Biochemist: What is the target, and where does the binder sit?

Structural biologist: It is a cupin domain-containing protein from a Gammaproteobacteria bacterium. The site consists mainly of strands and loops near its C-terminus, mixing hydrophobic and charged side chains.

Biochemist: The target sequence is: MSKTSRPHLIRAAEIKALPEQQHLHQFNRRAVRMTRGLGTAAGLERIGIHLIRLPPGHDSTQFHSHSADEEFIYILEGRAIAEIGDLECEVGPGDFIGLPVPSPAHNLRNSFAEDCHYLVGGERNPLDVVDYPRIRRSMLKRPRRWVNWDDLNEID

The starting minibinder, 86 residues long, is: MTVEQLKKRLQVGQVKMIIFKAMIAEDERHLAFGPAGAADPNDKRTPEELEADVAELKDLLQGVQDDYAYFYPKYKQMKKEEAAAQ

Predicted complex (target, then binder):
């Protein structure tokens, strides 16, 4: 199916028919989630939008922040622990996390017995750099190259 | 812009400079030695495509270098003012 023929409206039944794809984060073995790409299904190229199922015992990502891409998370079902900078709190259905640029590094952990379902959206800036402060690494997402912070020059 | 935001901007700039320089060096080796110099054996770019990509990377690198040169002295001044206020 070509990009020029993608639908503007995708019904709930059609969304449920989209195959889930497992996403394993290259920097965090605990980060396993099942994804459905809503944005791609509708032909969006500048905004990434995914419906996520986060199983018990897993993280959404590696604790990170973006240099250019704004991001949001909206919880649909279940619970998770949100890490946002130094803040750690339970989130549940109807809760919204907005991540402007700049924002603290963040991650979700599902420490509960049930799946957590959420909508995640974000920009797709070509020169966005993702910082991973707990592993002291930064990645340019396109073309997914990274540097360790030990390789940077002192700024101070 | 806060001092912390500016420091982060400078750090992001360094990350980009390291990566763009590496990509330029890779593509220049590919251009100079043909397929034998390619970092990826499946890279099918023509010499013309390689030259265009190198030019684009050099423009991106220059932009980051200019941004860094503009904001680095501003960062140092803000740090100096922050230290004087303590």
């Amino acid at each position: 199916m070509s990009k020029t023929s993608r639908p503007h409206l995708i019904r709930a039944a059609e969304i449920k028919a989209l195959p889930e794809q497992q996403h394993l984060h290259q920097f965090n073995r605990r980060a396993v989630r099942m994804t459905r790409g809503l944005g791609t299904a509708a032909g969006l190229e500048r905004i990434g939008i995914h419906l996520i199922r986060l199983p018990p015992g897993h993280d959404s990502t590696q604790f990170h922040s973006h240099s250019a891409d704004e991001e949001f998370i909206y919880i649909l079902e279940g619970r998770a622990i949100a890490e946002i900078g130094d803040l750690e709190c339970e989130v549940g259905p109807g809760d919204f996390i907005g991540l402007p640029v700049p924002s603290p590094a963040h991650n979700l952990r599902n420490s509960f017995a049930e799946d957590c379902h959420y909508l995640v959206g974000g920009e797709r800036n070509p020169l966005d750099v993702v910082d991973y402060p707990r592993i002291r690494r930064s990645m340019l997402k396109r073309p997914r190259r990274w540097v360790n912070w030990d390789d940077l020059n002192e700024i101070d | 812009m806060t001092v912390e935001q500016l420091k982060k901007r400078l750090q992001v700039g360094q990350v980009k400079m390291i990566i763009f320089k590496a990509m330029i060096a890779e593509d220049e080796r590919h251009l100079a030695f043909g397929p034998a110099g390619a970092a990826d054996p499946n890279d099918k770019r023509t010499p013309e495509e390689l030259e265009a990509d190198v030019a684009e990377l050099k423009d991106l690198l220059q932009g980051v270098q200019d941004d860094y040169a503009y904001f680095y002295p501003k960062y140092k001044q803000m740090k100096k003012e922050e230290a004087a206020a303590q």

How do they meet?

Structural biologist: Every structure, gain, loss and neutral effect here is a computational estimate, not a measurement. The binder's first helix does most of the work, laying Val12, Val15 and Ile19 across target Val129, Leu140 and Val147, while its Glu26 pairs with target Arg145. Its second helix sets Tyr72 and Tyr75 against target Ile155.

Biochemist: The first trial changes binder Phe20 to Met and Tyr68 to Ile. Does it lose or gain affinity?

Structural biologist: It loses predicted affinity. Position 20 gives up a faint contact with target Leu140, and position 68 one with target Ile155. The binder shifts, taking its Ile18 off target Val147. Either replacement could be responsible, and the start remains the working design.

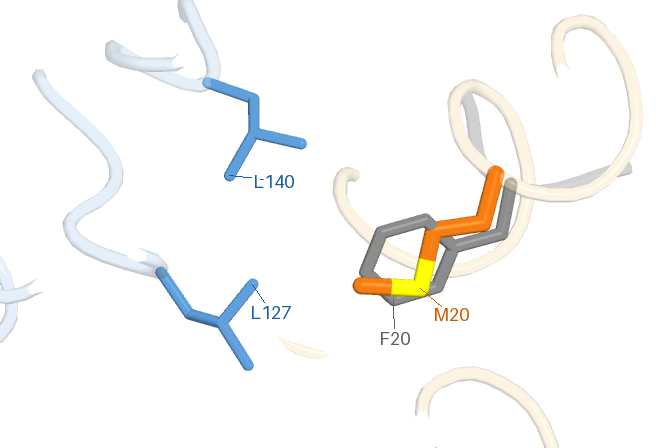
Binder Phe20 (gray) to Met (orange), with target Leu127 and Leu140 in blue. The close-ups each come from a single predicted structure, whose polar contacts are dashed; the text goes by what most predictions agree on, which may be fewer bonds.

Biochemist: Do Gln5 to Glu, Lys8 to Gln, Pro35 to Gly and Leu60 to Lys enhance binding?

Structural biologist: No, predicted binding falls sharply. Position 5 leaves target Pro102, while Lys60 hydrogen-bonds to the backbone of target Ser67. The binder moves, its Val12 trading target Ser67 and Val129 for Trp149. No single replacement can be blamed.

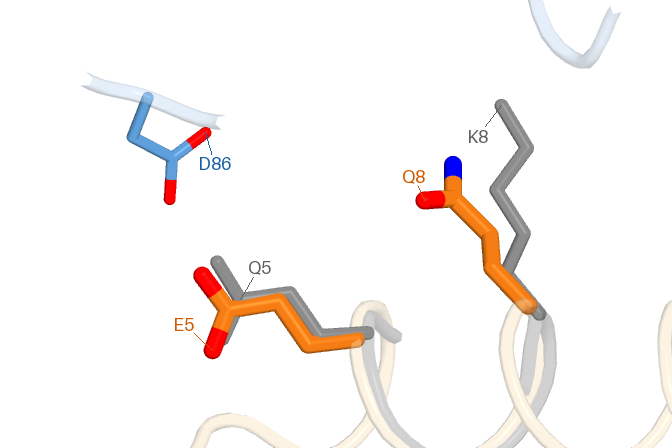
Lys8 to Gln and Gln5 to Glu, with target Asp86 and the old binder overlaid on the new pose.

Biochemist: Do Glu26 to Asp and Lys79 to Arg compromise binding?

Structural biologist: Yes, severely, in the prediction. Yet Asp26 keeps the salt bridge to target Arg145, and Arg79 forms one with target Asp156, which the lysine only grazes. The contacts don't explain this loss.

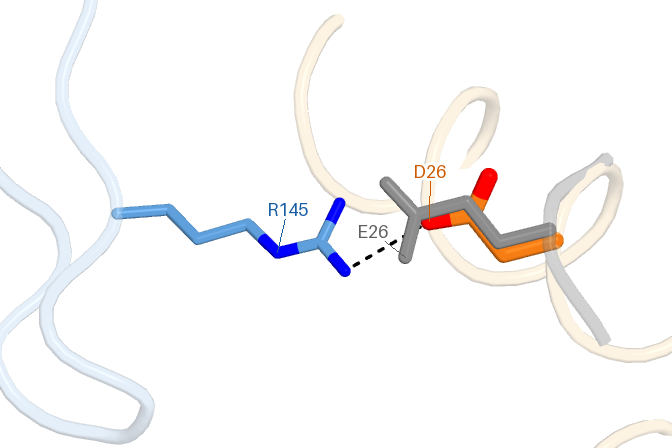
Glu26 to Asp, with target Arg145.

Biochemist: After Lys16 to Arg and Glu26 to Arg, does the binder attach better?

Structural biologist: No, it is expected to attach less well. Arg16 gains a hydrogen bond to the backbone of target Leu127 but leaves target Val129. Arg26 puts a positive charge beside target Arg145, so repulsion replacing a salt bridge plausibly contributes.

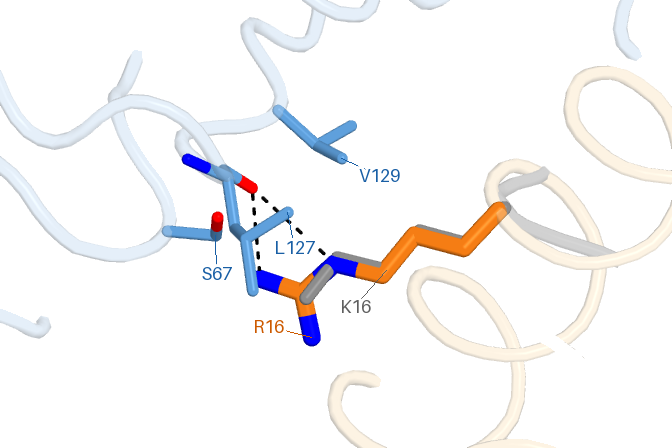
Lys16 to Arg, with target Ser67, Leu127 and Val129.

Biochemist: Is affinity lost or gained with Met23 to Glu and Tyr68 to Trp?

Structural biologist: Much of the computed affinity is lost. In the working design, Met23 rests against target Pro143 and Arg145, and Tyr68 brushes target Ile155. The variant cannot be placed reliably, so its contacts are unknown.

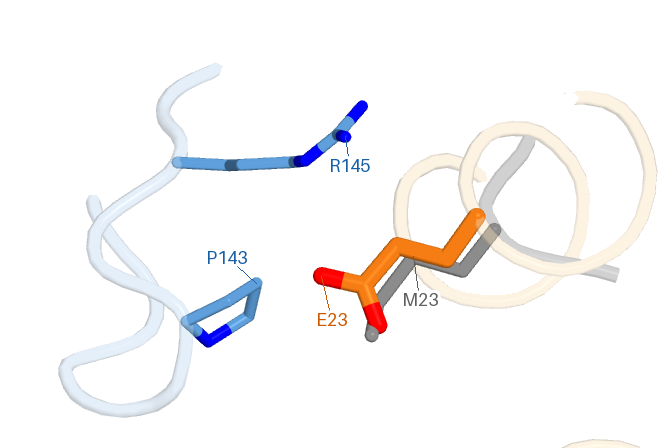
Met23 to Glu, with target Pro143 and Arg145.

Biochemist: Does pairing Leu10 to Arg with Met23 to Asp improve binding?

Structural biologist: No, it greatly reduces modelled binding. Charges replace two hydrophobic side chains, Leu10 on target Ile155 and Met23 on target Pro143 and Arg145. Lost packing may matter, but no trustworthy arrangement emerges to show it.

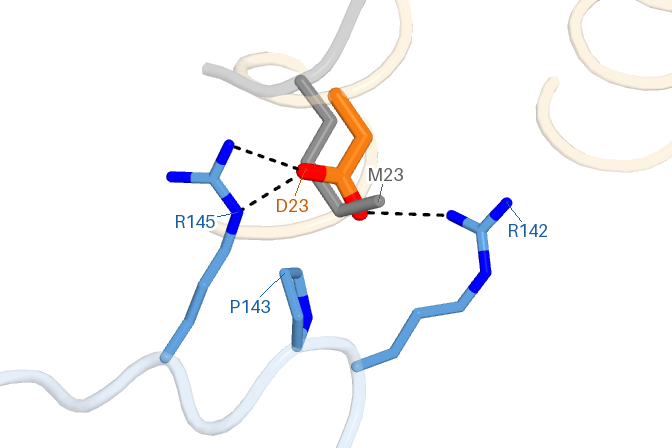
Met23 to Asp, with target Arg142, Pro143 and Arg145.

Biochemist: Does binding suffer with Lys16 to His and Glu56 to Asp?

Structural biologist: No, it's a predicted improvement, and both enter the working design. His16 retains the packing against target Leu127 and Val129 and adds a hydrogen bond to the Leu127 backbone. Position 56 has no lasting contact either way, so the histidine ring, which can both pack and bond, is the likelier cause, though it isn't isolated.

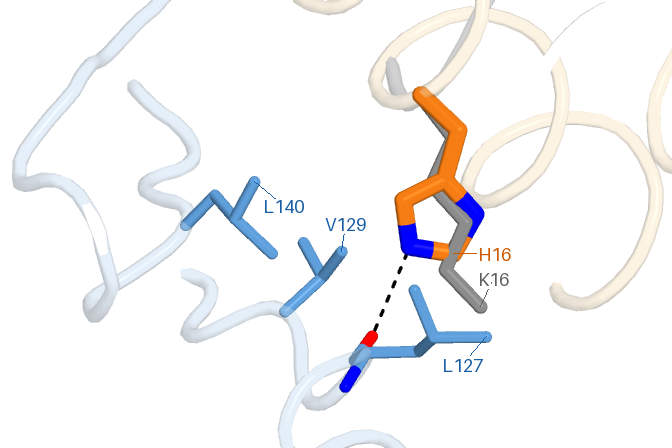
Lys16 to His, with target Leu127, Val129 and Leu140.

Biochemist: With Ile19 to Tyr and Lys76 to Tyr, does it hold on better?

Structural biologist: No, it is predicted to hold far less well. Beforehand, Ile19 nestles among target Leu140, Arg145 and Val147, and Lys76 hydrogen-bonds to the backbone of target Ile155 and Asp156. Tyrosine may be too bulky at 19, but the variant's placement is too uncertain to tell.

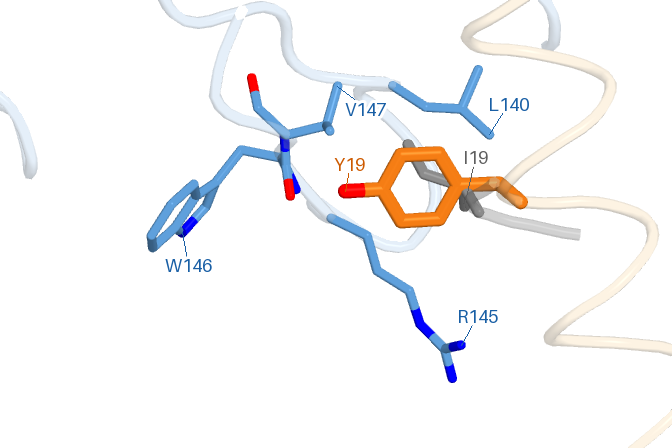
Ile19 to Tyr, with target Leu140, Arg145, Trp146 and Val147.

Biochemist: Which way does affinity go with Ile19 to Leu and Glu26 to Arg?

Structural biologist: Predicted affinity drops steeply. Leu19 keeps target Arg145 but loses Leu140 and Val147, suggesting that shape matters as well as hydrophobicity. Arg26 again faces the like charge of target Arg145, so both may hurt.

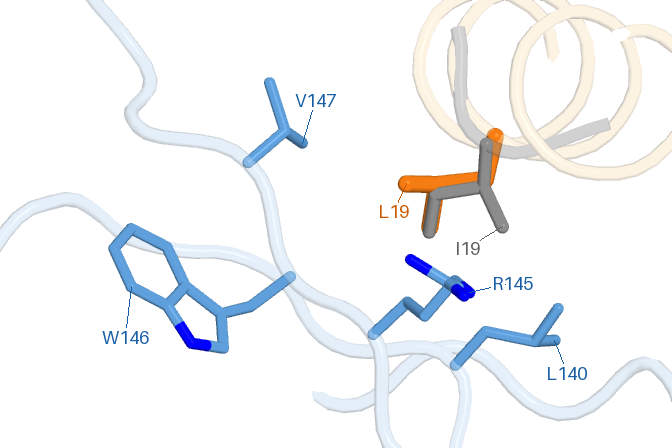
Ile19 to Leu, with target Leu140, Arg145, Trp146 and Val147.

Biochemist: Do Val15 to Arg and Phe20 to Trp strengthen binding?

Structural biologist: No, they weaken computed binding. Position 15 exchanges packing on target Val129, Ser138 and Val147 for salt bridges to Asp131 and Glu154 and contact with Trp149 and Leu152. As the binder shifts, its Trp20 takes over target Ser67 and Val129 from its Val12, and its Lys8 loses a bridge to target Asp131. The new contacts apparently don't repay those lost.

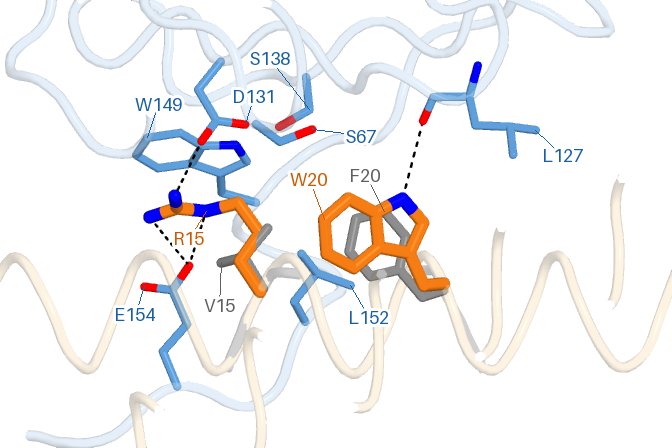
Val15 to Arg and Phe20 to Trp, with target Ser67, Leu127, Asp131 and Glu154 and the old binder overlaid on the new pose.

Biochemist: Do Val15 to Ala and Phe20 to Leu impair binding?

Structural biologist: No, modelled binding improves, and both are kept. Ala15 loses valine's packing and only skims target Leu152, while position 20 moves its light contacts to target Arg142 and Pro143. The binder resettles, its Lys7 switching from target Asp156 to Glu154 and its Lys8 meeting target Trp149. The smaller side chains may allow a better overall seating.

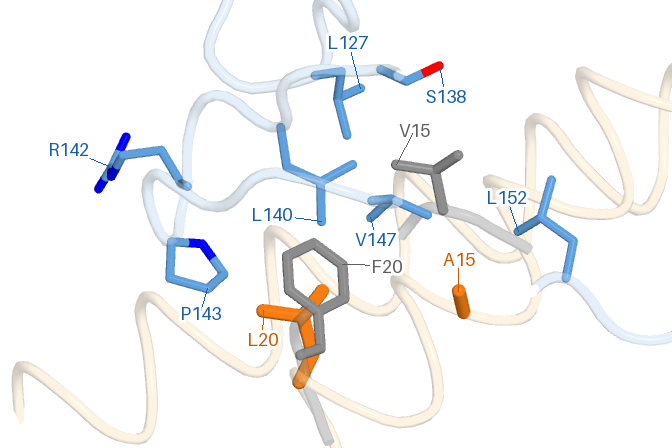
Val15 to Ala and Phe20 to Leu, with target residues including Arg142, Pro143, Val147 and Leu152.

Biochemist: After Lys8 to Arg, Met23 to Asp, Leu60 to Val and Tyr68 to Phe, is attachment better?

Structural biologist: Yes, predicted attachment is better, and all four carry forward. Arg8 stays on target Trp149, position 23 trades target Pro143 for a salt bridge to Arg145, and Phe68 settles onto target Ile155. Val60 releases target Pro126 and Leu127 but keeps Arg142, which now pairs with binder Asp56. Credit can't be divided. Asp23 also appears in an earlier losing pair, so its value may depend on its surroundings.

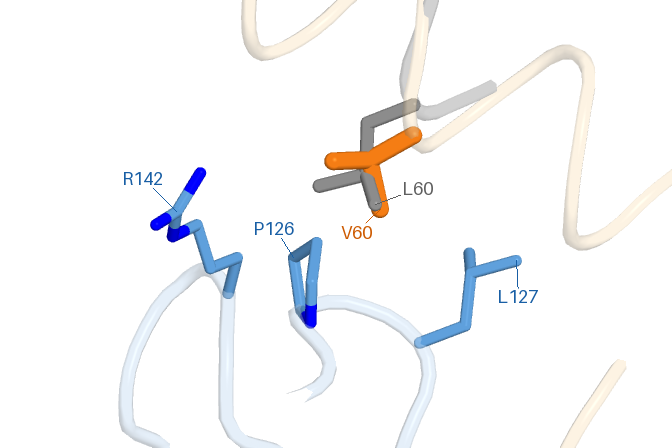
Leu60 to Val, with target Pro126, Leu127 and Arg142.

Biochemist: Do Leu20 to Val and Phe68 to Trp bring a gain or a loss of affinity?

Structural biologist: Neither, by the prediction. Val20 loosens leucine's contact with target Pro143, and Trp68 comes away from target Ile155. Both contacts seem dispensable here, and the working design stays unchanged.

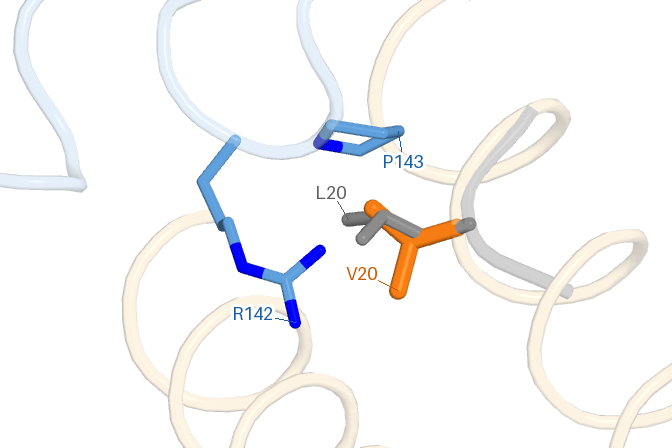
Leu20 to Val, with target Arg142 and Pro143.

Biochemist: Is binding enhanced by Val60 to Phe and Gly63 to Trp?

Structural biologist: No, expected binding is reduced. Both rings lie against target Leu127, and Phe60 also reaches target Pro126. However, binder Leu20 leaves target Pro143, and binder Asp23 loses target Arg145. Bulk on the second helix may disturb the first helix's fit.

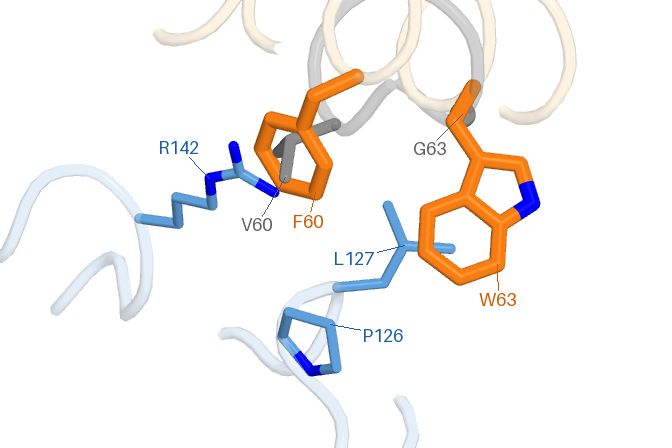
Val60 to Phe and Gly63 to Trp, with target Pro126, Leu127 and Arg142.

Biochemist: Do Ile19 to Arg and Lys76 to Glu compromise binding?

Structural biologist: Yes, they are predicted to. Arg19 preserves the packing on target Pro143 and Arg145 but brings a like charge to that arginine, and binder Asp23's salt bridge disappears. Glu76 similarly puts an acid near target Asp156. Repulsion at either place could explain it.

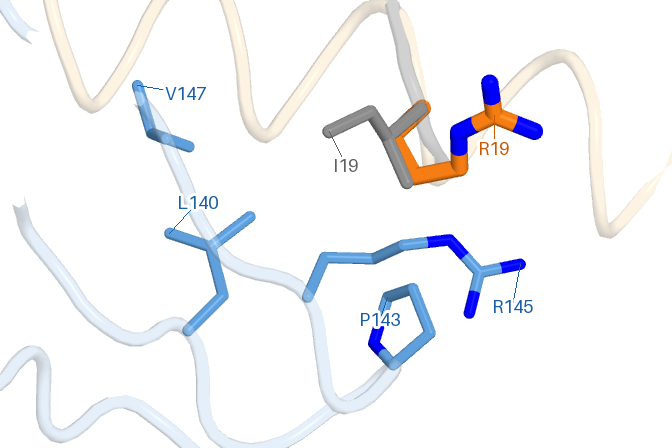
Ile19 to Arg, with target Leu140, Pro143, Arg145 and Val147.

Biochemist: Does the binder attach better after Gln14 to Asn and Leu20 to Val?

Structural biologist: No, modelled attachment is about as before, so neither is kept. The shorter side chains draw back from target Ile155 and Pro143, respectively. Binder Phe68 and Tyr72 also leave target Ile155, but binder Lys7 reaches it and binder Tyr75 hydrogen-bonds to target Asp156, perhaps compensating.

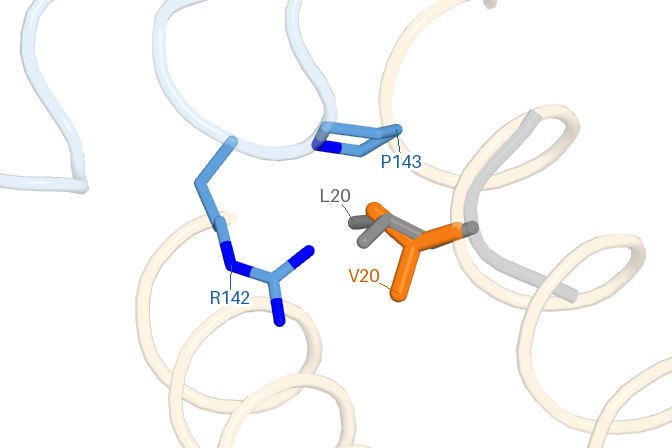
Leu20 to Val, with target Arg142 and Pro143.

Biochemist: Does affinity rise or fall with Tyr75 to Phe and Lys76 to Tyr?

Structural biologist: Computed affinity stays about level, and the working design stands. Phe75 still lies on target Ile155, suggesting that the ring suffices without its hydroxyl. Tyr76 gives up only a marginal contact with target Asp156, which binder Tyr72 now engages.

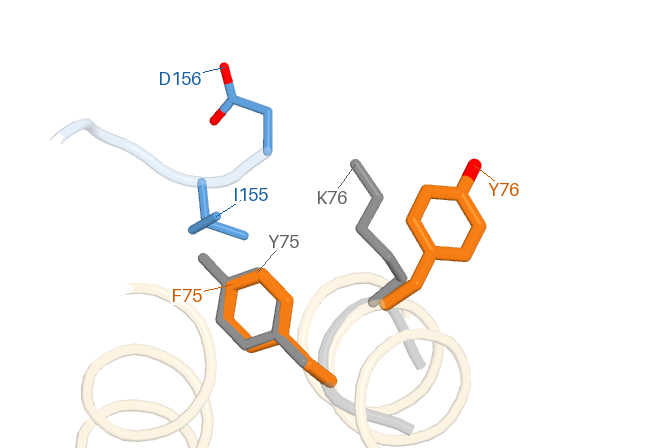
Tyr75 to Phe and Lys76 to Tyr, with target Ile155 and Asp156.

Biochemist: Do Arg8 to Val, His16 to Tyr, Gly63 to Tyr and Tyr72 to Val enhance binding?

Structural biologist: No, predicted binding is much weaker. Val8 retains target Trp149, Tyr16 adds packing on target Val129 and Arg142, and Tyr63 meets target Leu127. But Val72 loses target Ile155, and binder Ile19 and Leu20 both leave target Pro143. Those losses may outweigh the additions, though no replacement is isolated.

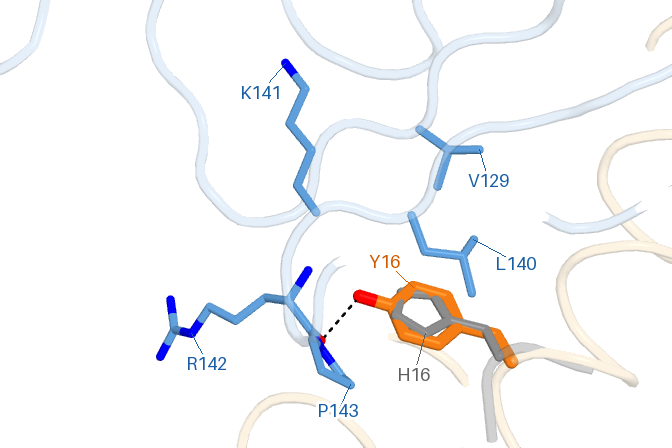
His16 to Tyr, with target Val129, Leu140, Arg142 and Pro143.

Biochemist: Which design is best overall?

Structural biologist: The one carrying Arg8, Ala15, His16, Leu20, Asp23, Asp56, Val60 and Phe68, which is predicted to bind far better than the start and has a confidently modelled interface.

Its sequence is: MTVEQLKRRLQVGQAHMIILKADIAEDERHLAFGPAGAADPNDKRTPEELEADVADLKDVLQGVQDDFAYFYPKYKQMKKEEAAAQ

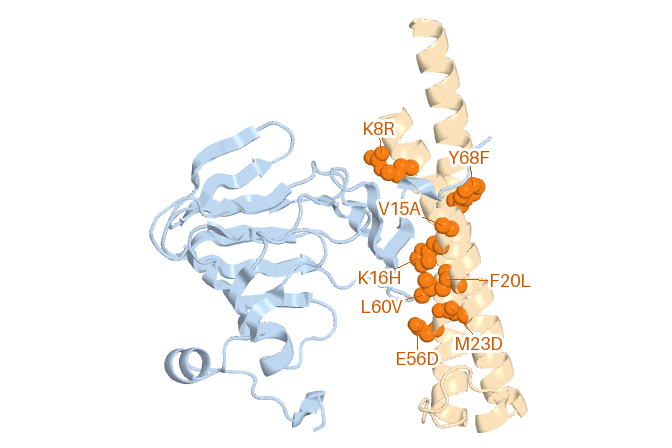
The final complex, with the target pale blue, the binder pale orange and side chains that differ from the start as orange spheres.

Biochemist: What does this target want from a binder?

Structural biologist: The predictions favor hydrophobic cover for target Ile155, from binder Leu10 and rings at 72 and 75, with the ring contact at 68 apparently optional. They favor acids at binder 23 and 56, facing target Arg145 and Arg142, and a base at 7, facing target Glu154. Binder Gln11 and His16 supply hydrogen bonds to the target backbone, while binder Arg8, Val12 and Ile19 rest on target Trp149, Leu152 and Pro143, respectively.

They also favor a small residue at binder 15, modest aliphatic ones at 20 and 60, and keeping isoleucine at 19. They disfavor positive charge near target Arg145 and large rings at binder 60 and 63. Since the replacements always come in groups, each of these preferences remains an inference.